The target was a Bacillaceae protein annotated as dihydroorotate dehydrogenase, possibly a single domain of it. Its site lay where a helix runs beside an exposed strand, and the binder was a nanobody.

Target sequence: MSSLMIVGADRLGGILDKLSSVGFDDVYHVNGRKGKMVNMEIPEKVSCILVLTDYVNHNLSTVIKKRAKSQSIPIYFAKRSWCSIYTVLKGVSA

Starting nanobody: DVQLVESGGGLVQPGGSLRLSCAASGDLSNVDSMGWYRQAPGKQRELVATITSDGKLNYADSVKGRFTISRDNAKNTVYLQMNSLRPEDTAVYYCNALKRETPIRFLHYWGQGTLVTVSS

Predicted complex (target, then binder):
Amino acid sequence: MSSLMIVGADRLGGILDKLSSVGFDDVYHVNGRKGKMVNMEIPEKVSCILVLTDYVNHNLSTVIKKRAKSQSIPIYFAKRSWCSIYTVLKGVSA
Amino acid sequence: DVQLVESGGGLVQPGGSLRLSCAASGDLSNVDSMGWYRQAPGKQRELVATITSDGKLNYADSVKGRFTISRDNAKNTVYLQMNSLRPEDTAVYYCNALKRETPIRFLHYWGQGTLVTVSS
């Protein structure tokens, strides 16, 4: 099964529980404020990336966009709210 | 790994009550939450209730006031008390554990499910 990478925010809270309802049981979460994550490789199992636009460092967002493009990994953008995230991710894991 | 075994499902009349149990075993370190989900035929699996490791409770709007989640830490068991049951509560109920496997990776673990049928 595919894995989701979420970039942004310090904590996801109840969003992690709700992600299984749209088919994501395996989630990688990268804090949006840590500069050292600029050098992080996207894990091989990751099949799509979600960036939380209201809680992400601009440089990290730019780096993740470039890496997603080079690895042909779909990338999506949402605000840190379940409504926004659901709208973007519905049907993606299907 | 984490193993989850549900019990307590069955057939019950509308207005009745049922108590589900979920026994957890295996490597229970870094389990952030446990809870119950349900899936009716032809529908998406939905969250019913969760309890976090620090005791915070969450319920779906459709079950608030009727269902109560609780935890017995000594037995590593989570319960779902279901009161005032309705036909629309009919589903397979799944126990779930959310575990932090690495600093950045989170996995949901699932039980096999227990069938609850509410019918006269």
């Amino acid at each position: 099964m595919s894995s989701l990478m979420i970039v942004g925010a310090d904590r996801l809270g109840g969003i992690l529980d709700k992600l299984s309802s749209v088919g994501f049981d395996d989630v990688y979460h990268v804090n949006g404020r840590k500069g050292k994550m600029v050098n992080m490789e996207i894990p091989e199992k990751v099949s799509c990336i979600l960036v939380l636009t209201d809680y992400v460092n601009h440089n990290l967002s730019t780096v993740i966009k470039k890496r997603a493009k080079s690895q042909s990994i779909p990338i999506y953008f949402a605000k840190r709210s379940w409504c926004s995230i659901y709208t973007v991710l519905k049907g993606v894991s299907a | 790994d984490v193993q989850l075994v549900e019990s307590g499902g069955g057939l019950v009349q509308p207005g009745g009550s049922l108590r589900l149990s979920c026994a957890a075993s295996g490597d229970l370190s870094n389990v952030d939450s446990m809870g119950w989900y349900r899936q009716a035929p032809g529908k998406q699996r939905e969250l019913v209730a969760t309890i976090t490791s620090d005791g915070k409770l969450n319920y779906a709007d459709s079950v608030k006031g009727r269902f109560t989640i609780s935890r017995d830490n000594a037995k590593n068991t989570v319960y779902l008390q279901m009161n005032s049951l309705r036909p629309e509560d009919t589903a397979v109920y799944y126990c779930n554990a959310l575990k932090r496997e690495t600093p950045i990776r989170f996995l949901h673990y699932w039980g096999q499910g227990t069938l609850v049928t509410v019918s006269s």

Numbering is sequential along each chain, not by an antibody scheme, and residues belong to the binder unless marked as the target's. Initially, CDR3 paired backbone to backbone with target D25, V27 and H29, while CDR1, CDR2 and framework side chains gathered around target D17 on the helix. Every structure and binding outcome here was predicted, and nothing was measured.

Trial 1 made I104H/R105T in CDR3. I104 had touched target Y28 and M40, while R105 had formed a salt bridge with target D26 and leaned on target Y28. The predicted verdict was greatly reduced binding. The variant could not be placed reliably, perhaps because both nonpolar contact and charge pairing were lost.

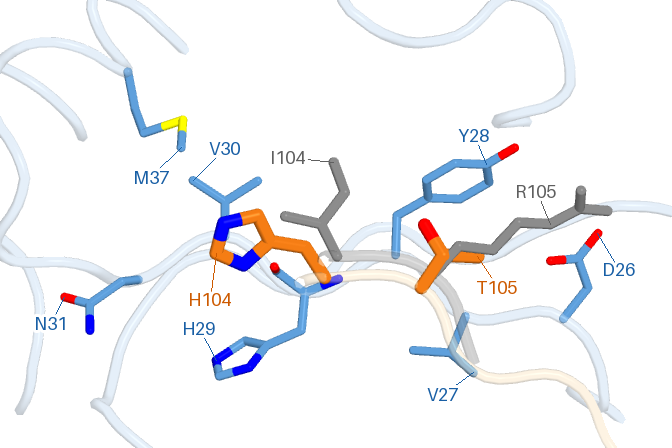
I104H/R105T overlaid on the earlier pose, with old side chains in gray, new ones in orange and target residues, including D26 and Y28, in blue. Here and below, any dashes link polar atoms that lie close in one sampled model; only those that persist from model to model count as bonds in the text.

Trial 2 made I104G/F106W, where I104 had rested on target Y28 and F106 on target L16. Computed binding was essentially unaltered, and the mutations were not kept. Both backbone hydrogen bonds survived, and W106 also reached target H29. Either the side chain at 104 was dispensable or the larger ring offset its loss.

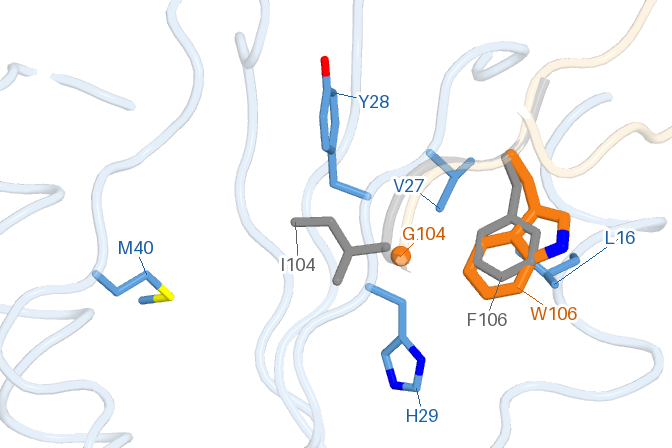
I104G/F106W beside target L16, Y28 and H29.

Trial 3, F106G/L107H, replaced the side chains lying against target L16 and D26, respectively. With the current lead as baseline, it sharply lowered predicted affinity. No dependable binding mode emerged. Glycine probably left target L16 uncovered and loosened the paired strand.

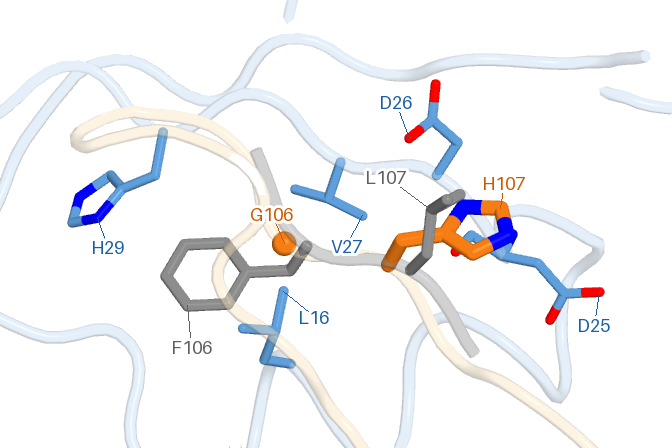
F106G/L107H near target L16, D26 and V27.

Trial 4 made I104L/L107G, where I104 had met target Y28 and L107 target D26. On evaluation, the pair badly hurt modelled binding, leaving the nanobody's position uncertain. Since 104 had accepted glycine in trial 2, the loss of L107 was the likelier cause.

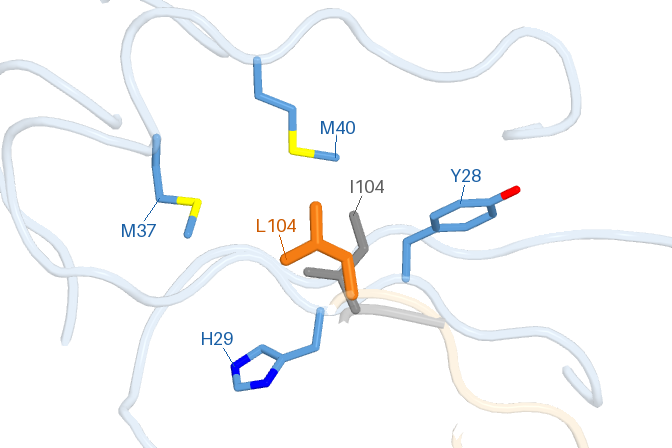
I104L beside target Y28, H29 and M40.

Trial 5 made S33T/H108N. In CDR1, S33 had hydrogen-bonded to target D17; in CDR3, H108 had contacted target L16, D17, S20 and D25. With these introduced, the predicted complex was about as tight, and the current lead stayed. T33 lost steady contact, but N108 kept the bonds to the target backbone and added one to target S20. Framework Y37 shifted its hydrogen bond from the backbone of target D17 to its side chain. Gains and losses seemingly cancelled.

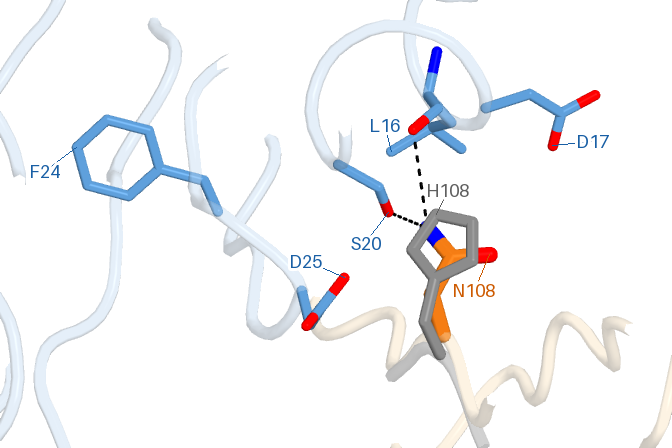
H108N among target L16, D17, S20 and D25.

Trial 6, R105Y/F106H, changed the partners of target D26 and L16. It was predicted to make the binder far inferior to the current lead. No clear arrangement was found, plausibly because tyrosine cannot form the salt bridge and histidine is a more polar cover for leucine.

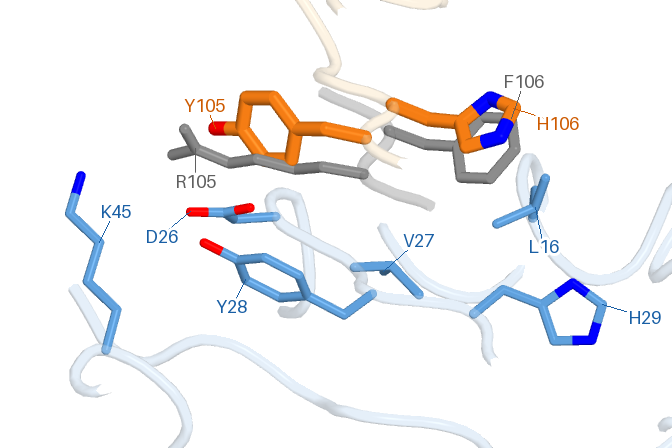
R105Y/F106H overlaid on the earlier pose near target L16, D26 and Y28.

Trial 7 made L98I/R105E. L98, early in CDR3, had touched target L16, and R105 had paired with target D26. The computed verdict was much reduced binding. The interface was unresolved, but glutamate would be expected to repel that aspartate.

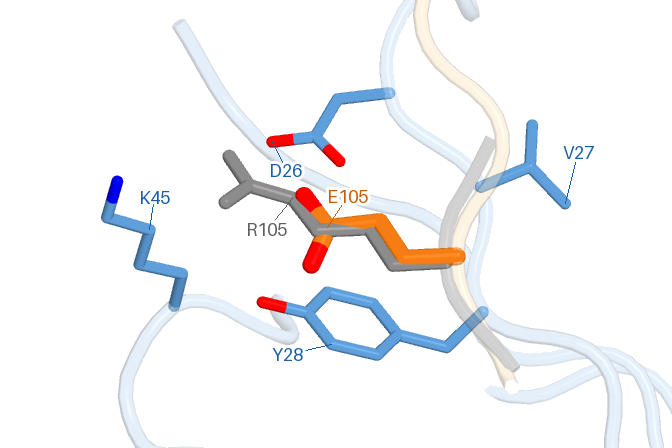
R105E overlaid on the earlier pose near target D26, Y28 and K45.

Trial 8, R105L/F106K, replaced the arginine at target D26 and the ring at target L16. Far weaker binding was computed, with no trustworthy placement. The pair probably mismatched both spots, offering a hydrocarbon to an acid and a charge to a leucine.

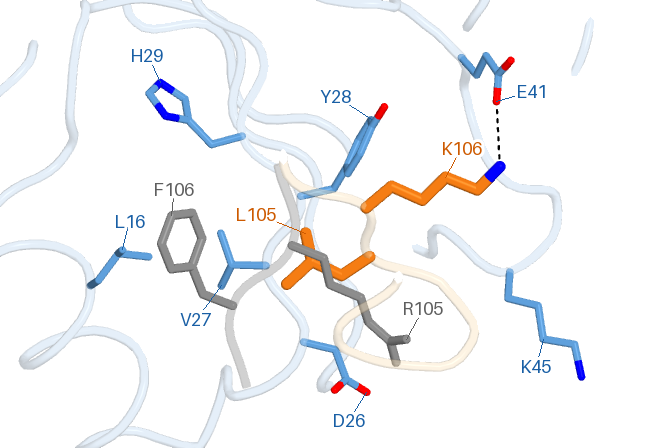
R105L/F106K beside target L16, D26 and Y28.

Trial 9 made L98W/R105F, where L98 had adjoined target L16 and R105 target D26 and Y28. Against the current lead, predicted affinity fell steeply. New contacts could not be assigned; the missing salt bridge or crowding by tryptophan could have been responsible.

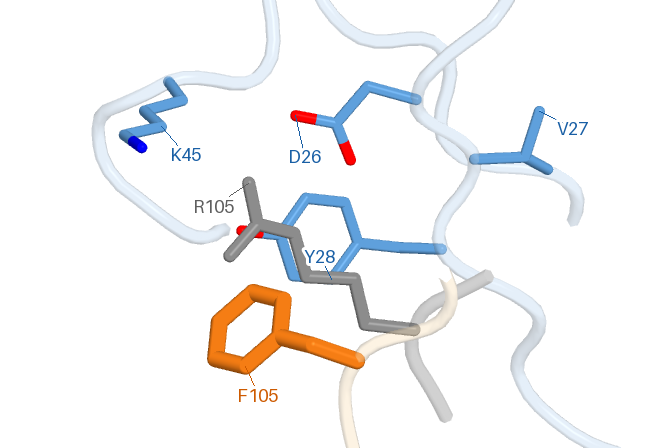
R105F overlaid on the earlier pose near target D26 and Y28.

Trial 10 made R105D/H108W. R105 had bridged to target D26, and H108 had sat between the target's helix and strand. The mutations severely hurt predicted binding, and no convincing complex formed. Aspartate likely repelled target D26, while tryptophan may have been too bulky.

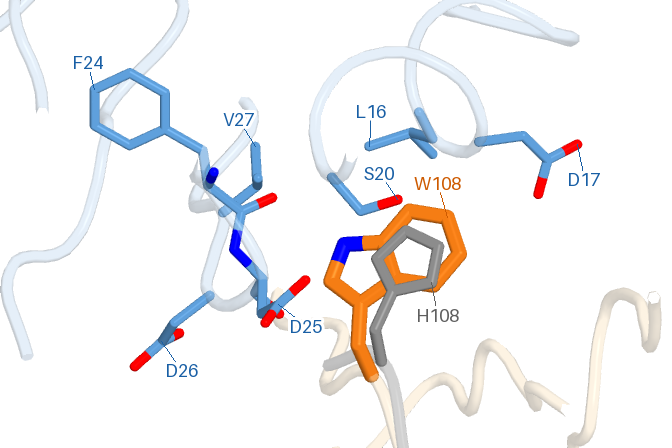
H108W overlaid on the earlier pose among target D17, S20 and D25.

Trial 11, R105M/L107R, changed neighbours that had both contacted target D26. With it introduced, the modelled complex was weaker. M105 still lay against target Y28, and R107 took over the salt bridge. Apparently, relocating the charge did not replace the original arginine and leucine arrangement.

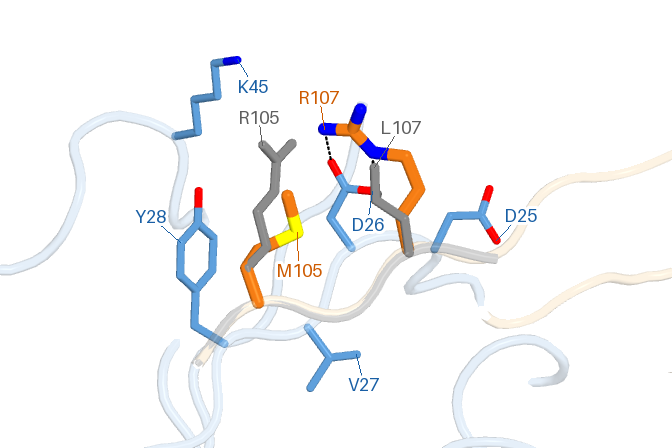
R105M/L107R beside target D26, Y28 and K45.

Trial 12 made E101I/F106Y in CDR3. E101 had lacked steady target contact, while F106 had covered target L16. The variant was predicted to be superior and became the current lead. Y106 kept the same contacts, I101 remained unengaged, and R105 gained a hydrogen bond to target Y28. A subtle loop adjustment or less negative charge facing an acidic site may have helped, though neither mutation was isolated.

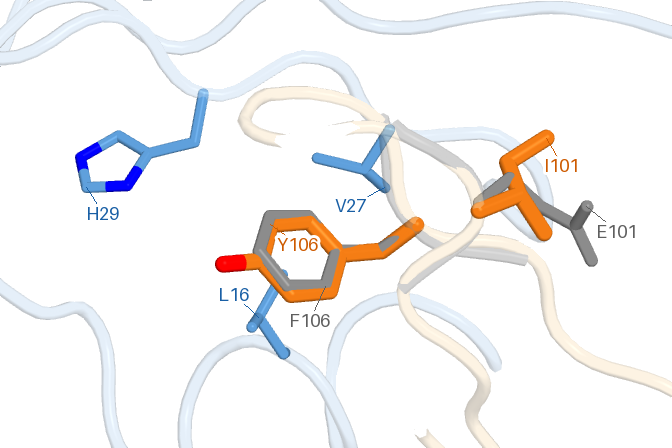
E101I/F106Y with target L16, V27 and H29.

Trial 13 made D32L/H108R. D32 in CDR1 had no persistent partner, and H108 had lain against target D17, S20 and D25. The predicted verdict was improved binding, and both mutations were carried forward. R108 preserved the backbone bonds and formed a salt bridge with target D17, although framework L47 lost touch with that residue. L32 made no lasting contact. The bridge was a plausible cause, as was removing another acid.

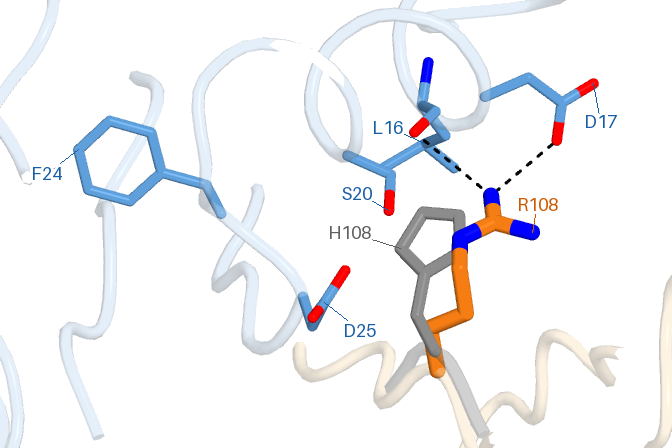
H108R among target L16, D17, S20 and D25.

Trial 14 made L107R/R108H, where L107 had touched target D26 and R108 had paired with target D17. Computed binding was much weaker. R107 bridged to target D26 but approached the positive target K45, and H108 lacked the bridge to target D17. Repulsion and lost attraction may have compounded.

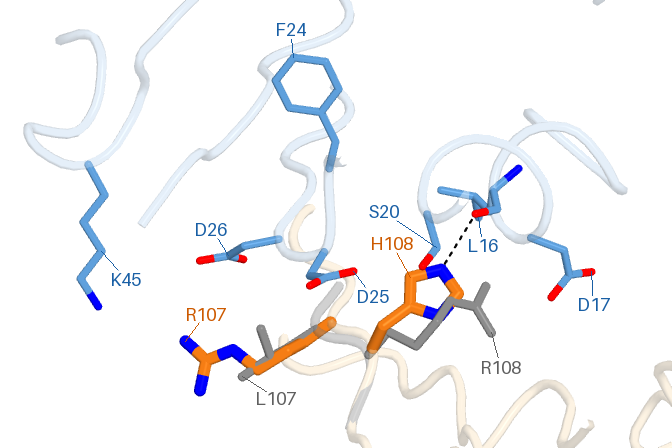
L107R/R108H near target D17, D26 and K45.

Trial 15 made I104E/Y106E. In the current lead, I104 had touched target Y28 and V30, and Y106 target L16 and H29. From that baseline, predicted affinity dropped greatly. Backbone pairing persisted and E106 still reached target L16, but the pair's other side-chain contacts vanished, as did the hydrogen bond from R105 to target Y28. Glutamates probably covered this surface poorly and opposed its nearby acids.

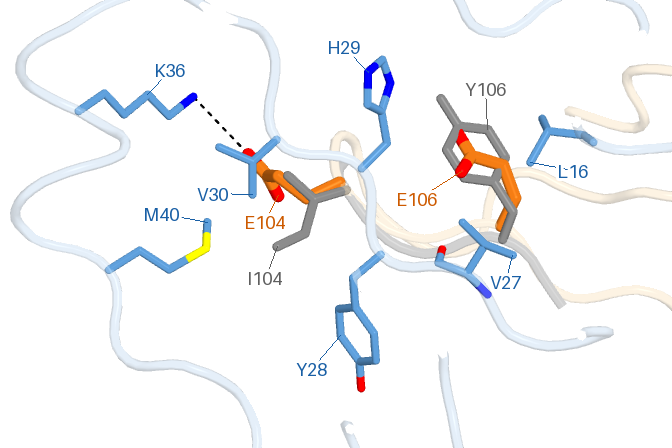
I104E/Y106E beside target L16, Y28, H29 and V30.

Trial 16 made T50H/T52S in CDR2. T50 had only grazed target D17, and T52 had no regular contact. The pair helped modelled binding and entered the current lead. H50 settled against target D17, L47 regained contact there, and Y37 added hydrogen bonds to the backbone of target S20 and S21. S52 stayed unengaged. The nanobody seemingly sat more snugly on the helix.

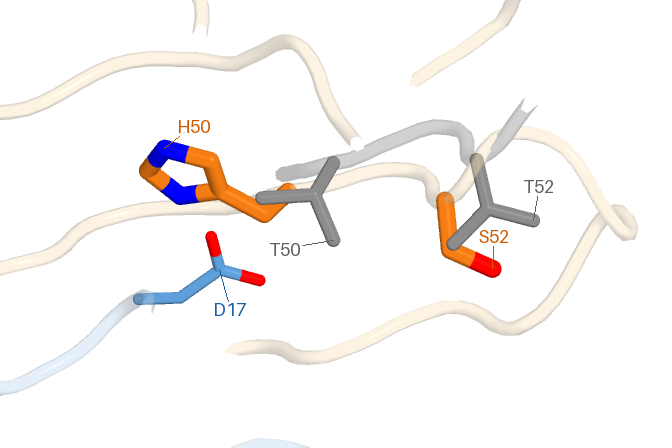
T50H/T52S with target D17.

Trial 17, L98F/R105M, altered the leucine touching target L16 and the arginine paired with target D26. Once it was introduced, the predicted complex was far weaker and its geometry uncertain. R105M had allowed a defined complex in trial 11, so either F98 crowded the interface or the substitute bridge from R107 had mattered, though the backgrounds also differed.

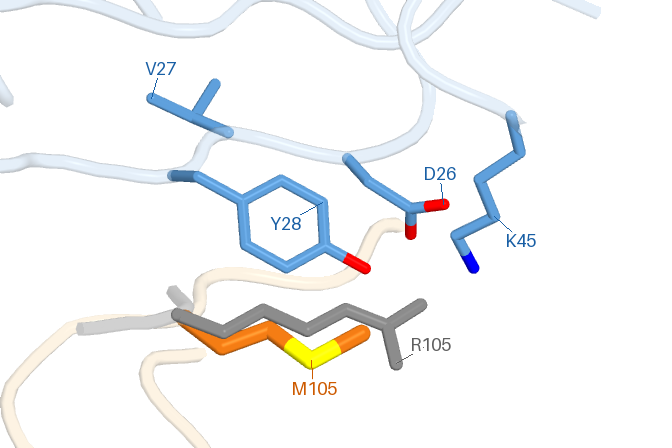
R105M near target D26, Y28 and K45.

Trial 18 made I104D/R105N. Both old residues had touched target Y28, with R105 also bridging to target D26. The binder was predicted to be inferior to the current lead. D104 retained only its backbone bond, while N105 touched target Y28 and hydrogen-bonded to target D26 and the target V27 backbone. Those bonds presumably fell short of replacing the lost charge and nonpolar contact.

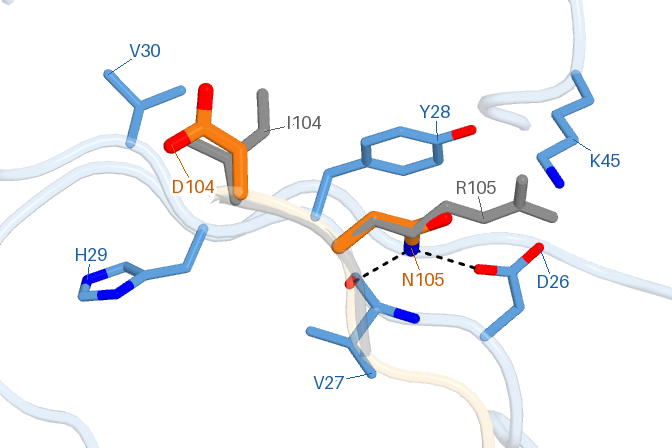
I104D/R105N beside target D26, V27, Y28 and H29.

The best design came from trial 16 and carried D32L/T50H/T52S/E101I/F106Y/H108R. It was predicted to bind far better than the start, with a confidently modelled interface.

Final nanobody: DVQLVESGGGLVQPGGSLRLSCAASGDLSNVLSMGWYRQAPGKQRELVAHISSDGKLNYADSVKGRFTISRDNAKNTVYLQMNSLRPEDTAVYYCNALKRITPIRYLRYWGQGTLVTVSS

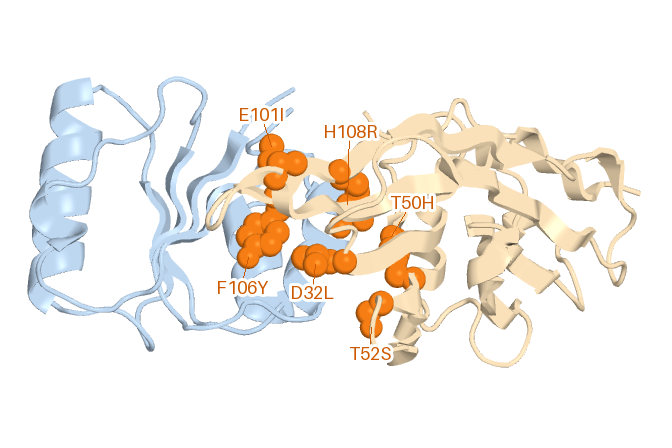
The whole final complex, with the target pale blue, the binder pale orange and side chains differing from the start as orange spheres.

Overall, the predictions favored a CDR3 strand paired with the target backbone through positions 104, 106 and 108. They preferred a large aromatic at 106 over target L16, arginine at 105 against target D26 and Y28, and leucine at 107. Target D17 was best served by R108, with S33 and H50 nearby, while framework Y37, L47 and W110 lined the helix. Position 104 suited isoleucine but tolerated glycine alongside W106. L98 also touched target L16, though it was never varied apart from R105.

Because mutations came in pairs, these assignments remain inferences. The predictions disfavored every variant that replaced R105 or L107, put glycine, histidine or a charged residue at 106, or added acids at 104 to 106 along this aspartate-rich site.